Mutating a minibinder against a Nematocida ausubeli Alba-like protein

The target is the DNA/RNA-binding protein Alba-like domain-containing protein of Nematocida ausubeli, or possibly one domain of it.

Target sequence: MKSTSYWLLQSILEEIAGDKKSLFAFGASIGTKIAEEMALKALPEETVSLVCYTSQVLDEYFECTLQTAQENGEVHIRINEELPADRLADKAEIIAGIITAVVGRVQNKRVRAKTYGAQAKIVVTE

Starting minibinder: HRWLNIQLAVSYGQVGGRVSERTFRKYLESFRGLSEEEIREAFAEATSPEAAEYLERVIEALR

Folding the sequences together gives this model.
């Protein structure tokens, strides 16, 4: 059974489908608050580790089935949830916004979180 | 996670507060039972004109 948070997120995906700017902005807004909640505990000091940990937190909050891999100093994040491809692309944009906001809020750093919607994938570089 | 659902609604108000009545009402439930003061506090850091309009819409809908 999916959580209330899962269904609320699904509702925003239906309302702003394909609007990358709005999807990213929504992600950044919620990501700032997620970062504040995360910071109540000790957090990884390395940016790569923080991004990977954030993916785990998002799995917990939103049940989005994220898989992460580190390649050449980058973090590759794939959404393995069974959803239509356009819905996965939009969710990737929200997740990119969340990660950007978390790293910014926790480490005062700017990262680049580029989405590859056709692959339901986000690549995060410092 | 009541705090997460409240914040999802606040963040929705910043970017999508003029969308369907159905989705607005789903997000509105995150504020159910809060006082007007508590709702305004949830928007304390969401100061854009869009968020301000959404906040007043939430307040009015819950009266």
């Amino acid at each position: 059974m999916k959580s209330t948070s899962y269904w609320l997120l699904q509702s925003i995906l239906e309302e702003i489908a394909g609007d990358k700017k709005s999807l990213f902005a929504f992600g950044a807004s919620i990501g700032t608050k997620i970062a504040e909640e995360m910071a109540l505990k000790a957090l990884p000091e390395e940016t790569v580790s923080l991004v990977c940990y954030t993916s785990q937190v998002l799995d917990e909050y939103f049940e989005c089935t994220l898989q992460t891999a580190q390649e050449n100093g980058e973090v590759h994040i794939r959404i393995n949830e069974e959803l239509p491809a356009d819905r996965l692309a939009d969710k990737a944009e929200i997740i990119a916004g969340i990660i950007t906001a978390v790293v910014g809020r926790v480490q005062n750093k700017r990262v680049r979180a580029k989405t590859y919607g056709a692959q339901a994938k986000i690549v995060v570089t410092e | 996670h009541r705090w997460l659902n409240i914040q999802l609604a606040v963040s929705y108000g910043q970017v999508g507060g003029r969308v369907s009545e159905r989705t607005f009402r789903k997000y509105l439930e995150s504020f159910r039972g809060l006082s007007e003061e508590e709702i305004r506090e949830a928007f304390a850091e969401a100061t854009s004109p869009e968020a301000a309009e959404y906040l007043e819409r939430v307040i009015e809908a819950l009266r």

Every structure and binding outcome here comes from prediction rather than experiment.

If the starting binder is given K26Y, it is predicted to bind the target less strongly. Lys26, in the binder's second helix, hydrogen bonds to the target's Ser11, whereas tyrosine lies against the target's Trp7 and Leu8. The new packing apparently does not repay the lost polar contact. The starting design remains the incumbent, the best design so far, on which each new variant is built.

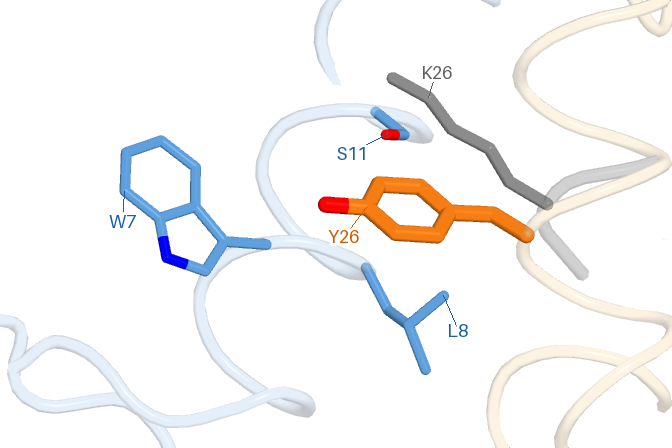
K26Y beside the target's Trp7, Leu8 and Ser11, with the old side chain gray, the new one orange and target residues blue. Throughout, dashed lines are the polar contacts of just the one model drawn; the text counts only contacts that most of the models share.

Here E45R keeps predicted binding about steady. The binder's loop residue Glu45 forms a salt bridge with the target's Lys33 but sits near the like-charged Glu36. Arginine pairs with Glu36 instead, and Lys33 gains hydrogen bonds from the binder's Gln7 and Ser11. With both charges on offer, the target seems to accept either partner. The incumbent keeps Glu45.

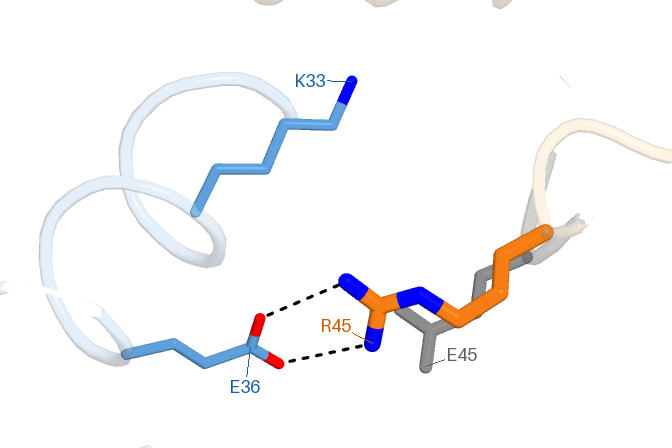
E45R with the target's Lys33 and Glu36.

H1Y leaves the modelled affinity essentially unchanged. At the binder's N-terminus, His1 rests on the target's Tyr61. Tyrosine preserves this contact and adds packing and a hydrogen bond with the target's Glu60. Contacts at a potentially mobile chain end may be worth little, and the mutation is not kept.

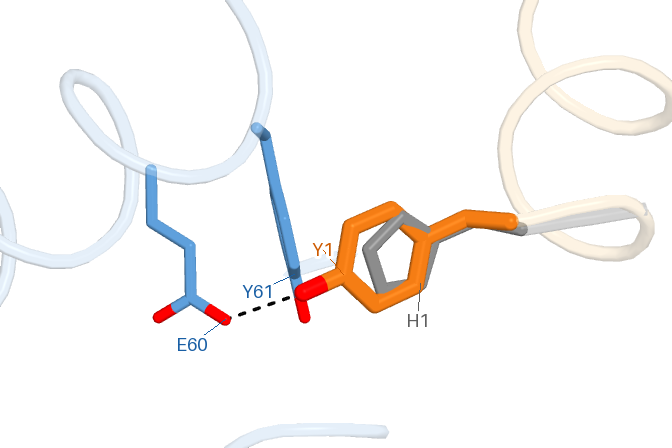
H1Y with the target's Glu60 and Tyr61.

The next variant, S11I, shows no real change from the incumbent in predicted binding. Ser11, in the binder's first helix, touches the target's Phe26 and hydrogen bonds to its Ser29 and the backbone of its Ile30. Isoleucine cannot make those bonds but packs against all three residues, so nonpolar contact plausibly compensates. Serine stays.

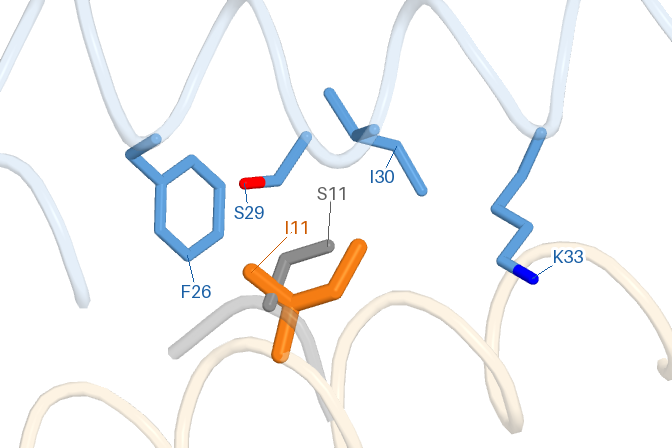
S11I among the target's Phe26, Ser29, Ile30 and Lys33.

L8F+V15M is computed to be unfavorable. The binder's Leu8 sits among the target's Ser5, Leu8, Phe26, Ile30 and Phe62, and phenylalanine adds Leu9 to these. Farther along the first helix, methionine trades Val15's contact with the target's Ala25 for Ile16. The binder's Leu4 and Ser11 both lose a contact with Ile30, suggesting that the extra bulk unseats the helix. This variant cannot separate the two mutations, and both are dropped.

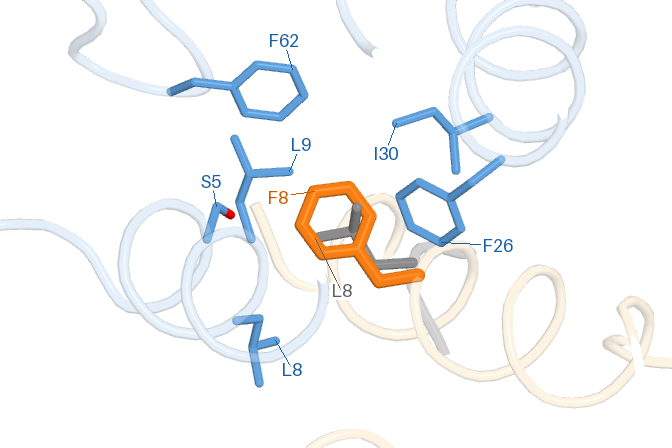
L8F among the target's Ser5, Leu8, Leu9, Phe26, Ile30 and Phe62.

In the L4I+Y12F variant, the predicted interaction is preserved. Both positions lie in the binder's first helix. Isoleucine meets the same hydrophobic patch as Leu4, made of the target's Ile30, Ile34, Tyr61 and Phe62. Phenylalanine keeps Tyr12's contact with the target's Ile12 and exchanges Phe26 for Glu15. These conservative mutations are tolerated together but bring no gain, so the incumbent stands.

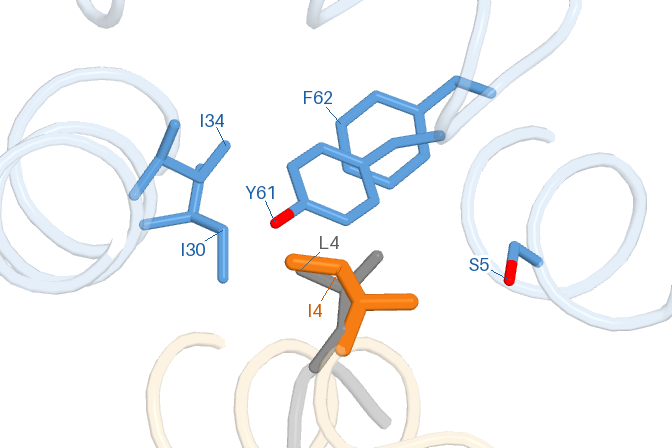
L4I with the target's Ser5, Ile30, Ile34, Tyr61 and Phe62.

With Q14W, the binder is expected to bind far less strongly. Gln14, in the first helix, only grazes the target's Ser29, and with tryptophan there the complex can no longer be modelled reliably. A large, rigid ring may not fit at this edge, but there are no trustworthy contacts to confirm that. The variant is discarded.

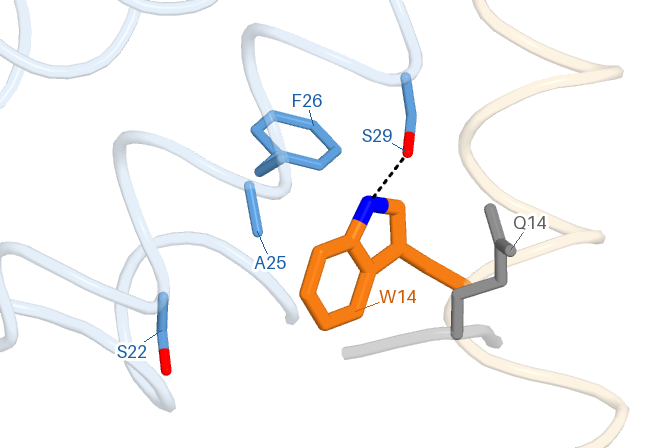
Q14W near the target's Ser22, Ala25, Phe26 and Ser29.

S30R sharply lowers predicted binding. Ser30, in the binder's second helix, makes only marginal contact with the target's Leu8, and the arginine variant yields no dependable binding arrangement. A long, positively charged side chain may be unwelcome beside that leucine, though this is conjecture. The incumbent is unchanged.

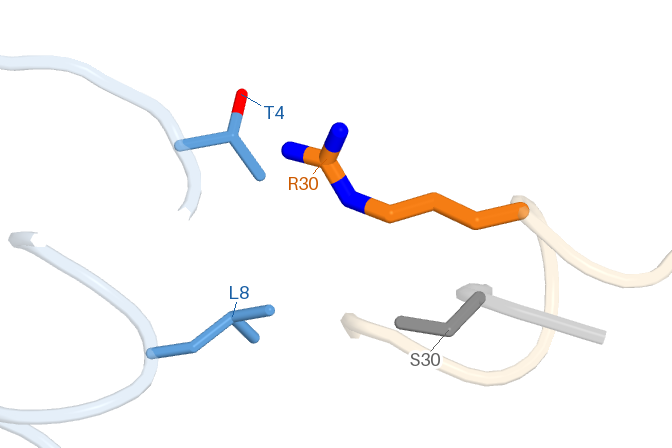
S30R, laid onto the earlier design's pose, near the target's Thr4 and Leu8.

Y27F+T47D raises the computed affinity. Tyr27, in the binder's second helix, packs against the target's Leu8 and Ile12 and hydrogen bonds to the Leu8 backbone. Phenylalanine keeps the packing without the hydroxyl, which may suit this nonpolar surface. Loop position 47 makes no lasting target contact as either threonine or aspartate.

Elsewhere, the target's Lys33 loses its salt bridge to the binder's Glu45 while gaining packing from Trp3 and hydrogen bonds from Gln7 and Ser11. Neither mutation can be credited alone, and both enter the new incumbent.

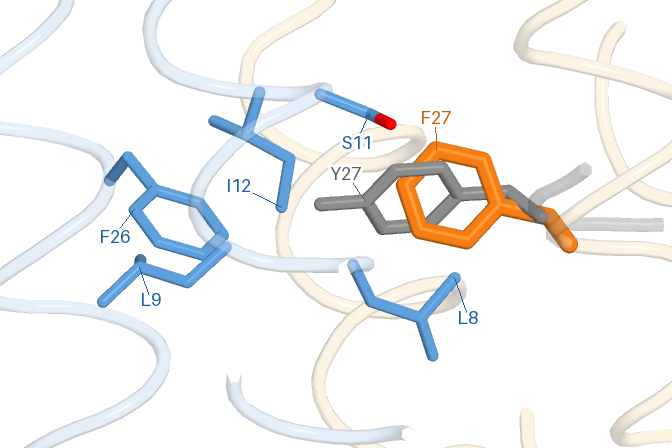
Y27F with the target's Leu8, Leu9, Ser11, Ile12 and Phe26.

N5H+E45F is a predicted step back from this incumbent. In the binder's first helix, histidine retains Asn5's hydrogen bond to the target's Ser5 and its packing on Thr4 and Leu8. Phenylalanine at 45 removes the like-charge pairing with the target's Glu36 but hardly reaches Lys33, which also loses the binder's Trp3 and Gln7. Either mutation could be responsible, and neither is kept.

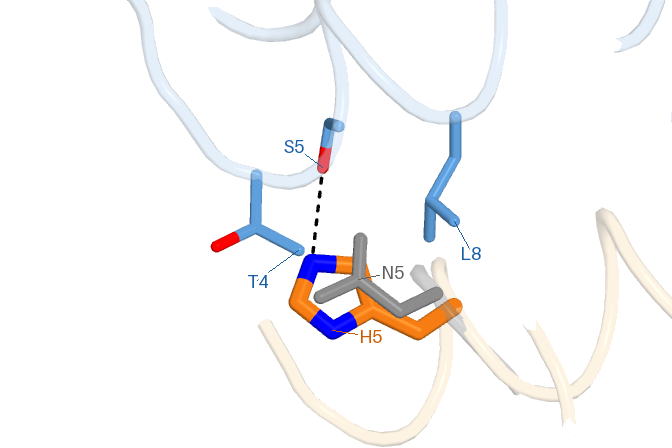
N5H with the target's Thr4, Ser5 and Leu8.

L8F on its own is unfavorable in the prediction. Phenylalanine keeps all the neighbors of the binder's Leu8 and again reaches the target's Leu9, yet the binder's Gln7 and Ser11 lose their hydrogen bonds to the target's Lys33. The ring probably shifts the helix where leucine already fits, showing that touching more residues need not mean fitting better. Leucine remains.

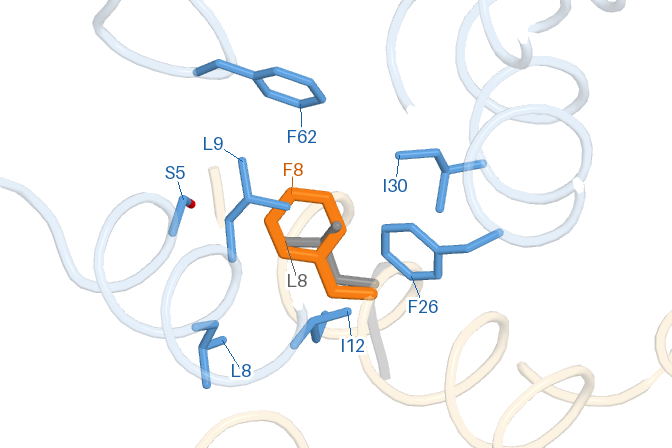
L8F among the target's Ser5, Leu8, Leu9, Ile12, Phe26, Ile30 and Phe62.

In the N5L variant, the modelled interaction is weakened. Leucine is close to asparagine in size and touches the target's Thr4 and Ser5, but it cannot hydrogen bond to Ser5 and no longer meets the target's Leu8. The binder's Gln7 also releases Lys33. This polar spot appears to suit an amide better than a hydrocarbon, and Asn5 is retained.

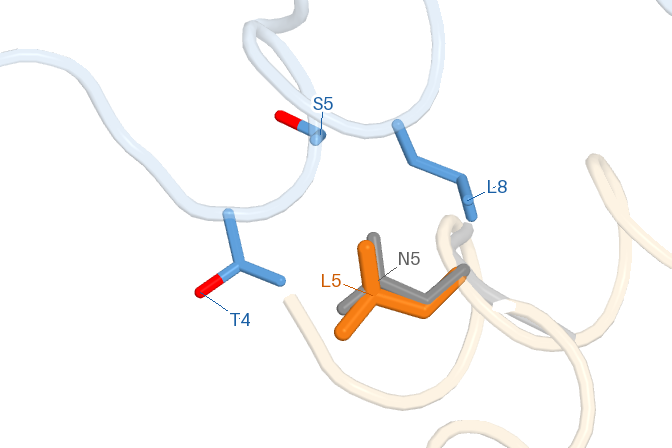
N5L with the target's Thr4, Ser5 and Leu8.

If the incumbent is given S11K, it is expected to bind less strongly. The binder's Ser11 now hydrogen bonds to the target's Ser29, Lys33 and Ile30 backbone. Lysine packs against these residues but loses the bonds and the contact with Phe26. Since isoleucine was tolerated earlier, lost bonds are probably not the whole story, and a positive charge beside Lys33 may be the greater problem. The mutation is dropped.

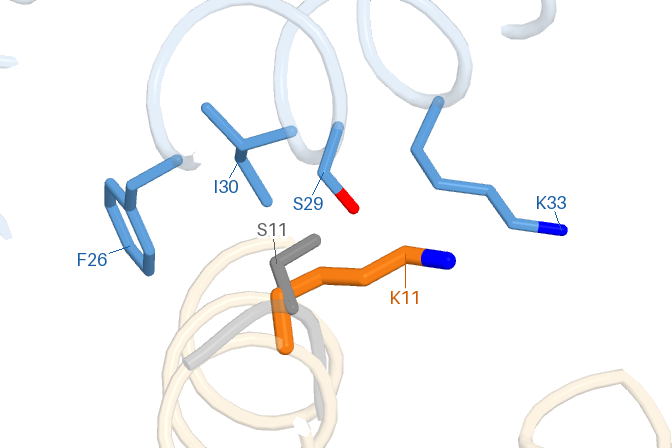
S11K among the target's Phe26, Ser29, Ile30 and Lys33.

Y12F alone holds predicted binding about level. The binder's Tyr12 lies against the target's Ile12, Glu15, Ile16 and Phe26, and phenylalanine keeps all but Ile16, suggesting that the ring matters more than the hydroxyl. The bond from the binder's Gln7 to Lys33 disappears here too, so losing it need not be costly. The incumbent keeps tyrosine.

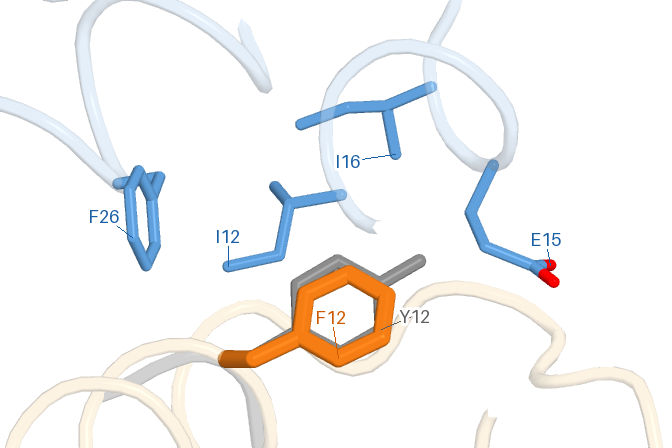
Y12F with the target's Ile12, Glu15, Ile16 and Phe26.

G13A increases the modelled affinity. Neither glycine nor alanine at this position in the binder's first helix makes a stable target contact, so the contacts do not explain the gain. Alanine favors helices much more than glycine does, and it may steady the segment that presents Ser11, Tyr12 and Val15. This variant becomes the incumbent.

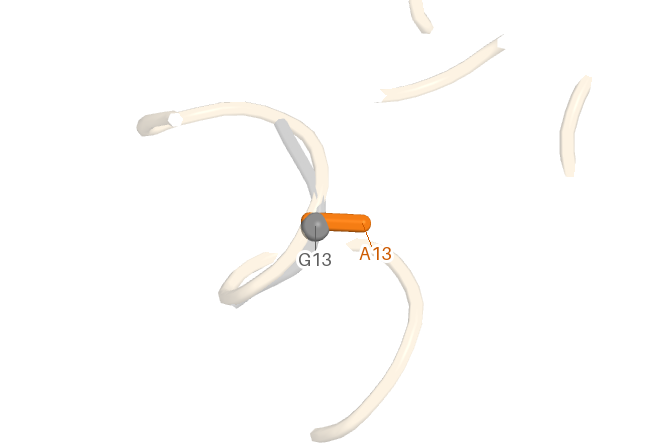
G13A, with no target residue close enough to be drawn.

V10L is a large predicted regression from the incumbent. Valine and leucine alike only brush the target's Lys33 from the binder's first helix, and the one contact lost is between the binder's Trp3 and the target's Ile34. That hardly accounts for so large a drop. Leucine might disturb the binder's own packing, and Val10 is kept.

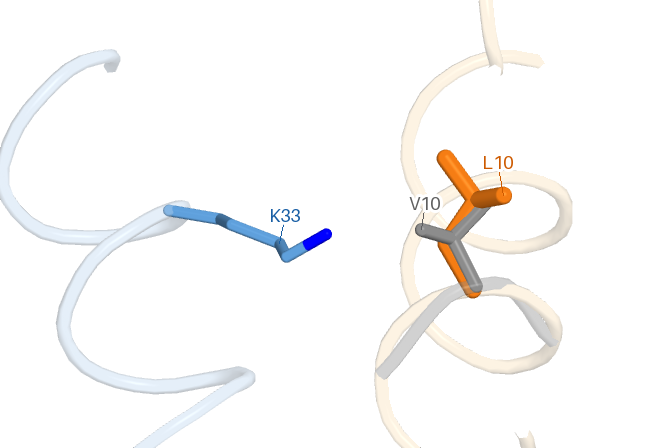
V10L near the target's Lys33.

S30Q is computed to be favorable. Glutamine packs against the target's Leu8, which serine scarcely reached. The binder's Gln14 gains a hydrogen bond to the target's Lys33, while the binder's Leu8 gives up the target's Ser5 and Leu8. Given the earlier arginine result, this position seems to reward a moderately longer, neutral side chain rather than length alone. Gln30 joins the incumbent.

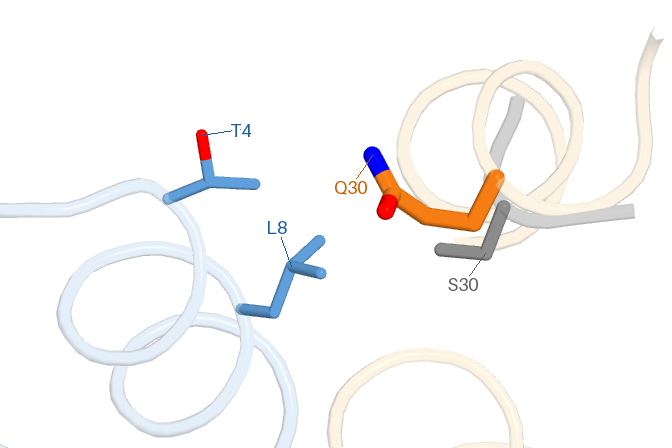
S30Q with the target's Thr4 and Leu8.

In the L8Y variant, the predicted interaction is weakened. Tyrosine reaches the target's Ser5 and Leu9 but loses Phe62. The binder's Leu4 also comes away from the target's Ile34 and Phe62, and His1 from Tyr61. As with phenylalanine, an aromatic ring here seems to pry neighboring contacts loose, so leucine stays.

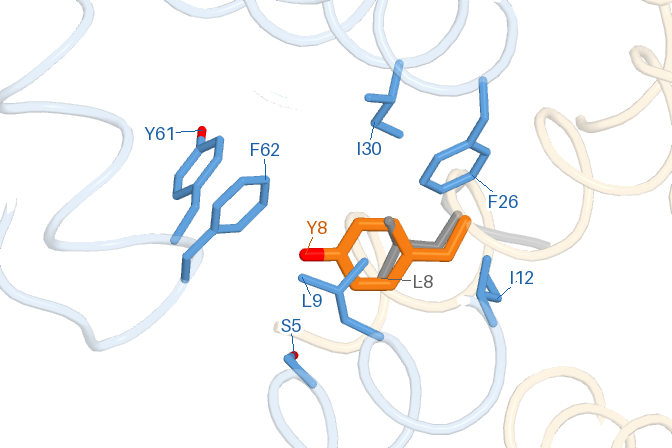
L8Y among the target's Ser5, Leu9, Ile12, Phe26, Ile30, Tyr61 and Phe62.

The best design overall carries G13A+Y27F+S30Q+T47D. Its interface is modelled with confidence, and it is predicted to bind far better than the starting design.

Final minibinder: HRWLNIQLAVSYAQVGGRVSERTFRKFLEQFRGLSEEEIREAFAEADSPEAAEYLERVIEALR

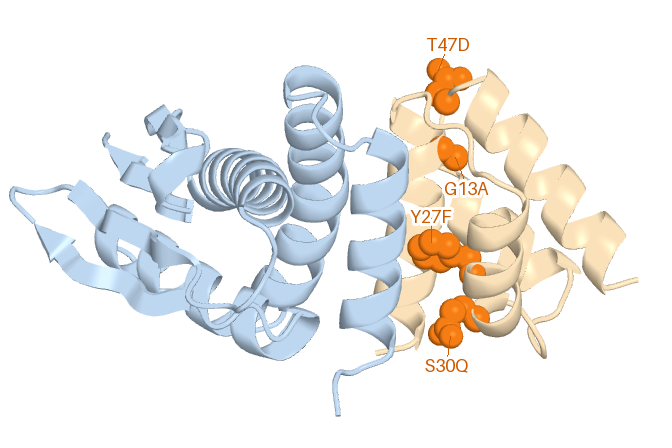
The final complex, with the target pale blue, the binder pale orange and the side chains that differ from the start as orange spheres.

Against this target, the predictions favor a binder that covers a hydrophobic, helical surface with closely fitting side chains. On the first helix, Trp3 meets the target's Glu37 and Tyr61, while aliphatic residues at 4 and 8 cover Ile30 and Phe62. An aromatic ring at 12 and valine at 15 lie against the target's Phe26. From the second helix, Phe27 and the neutral Gln30 pack against the target's Leu8.

Around this core, the predictions favor polar partners: the binder's Asn5 for the target's Ser5, Lys26 for the target's Ser11, Ser20 and Thr23 for Glu15, and the uncharged Gln7, Ser11 and Gln14 around Ser29 and Lys33. Position 11 also tolerates isoleucine. Alanine at 13 is preferred to glycine despite making no steady contact.

The choices to avoid in the binder are aromatic rings at 8, tryptophan at 14, tyrosine at 26, leucine at 5 or 10, lysine at 11 and arginine at 30. The largest predicted losses come at positions 10, 14 and 30, where the original residues hardly touch the target, so sparse contact should not be read as room for any larger side chain.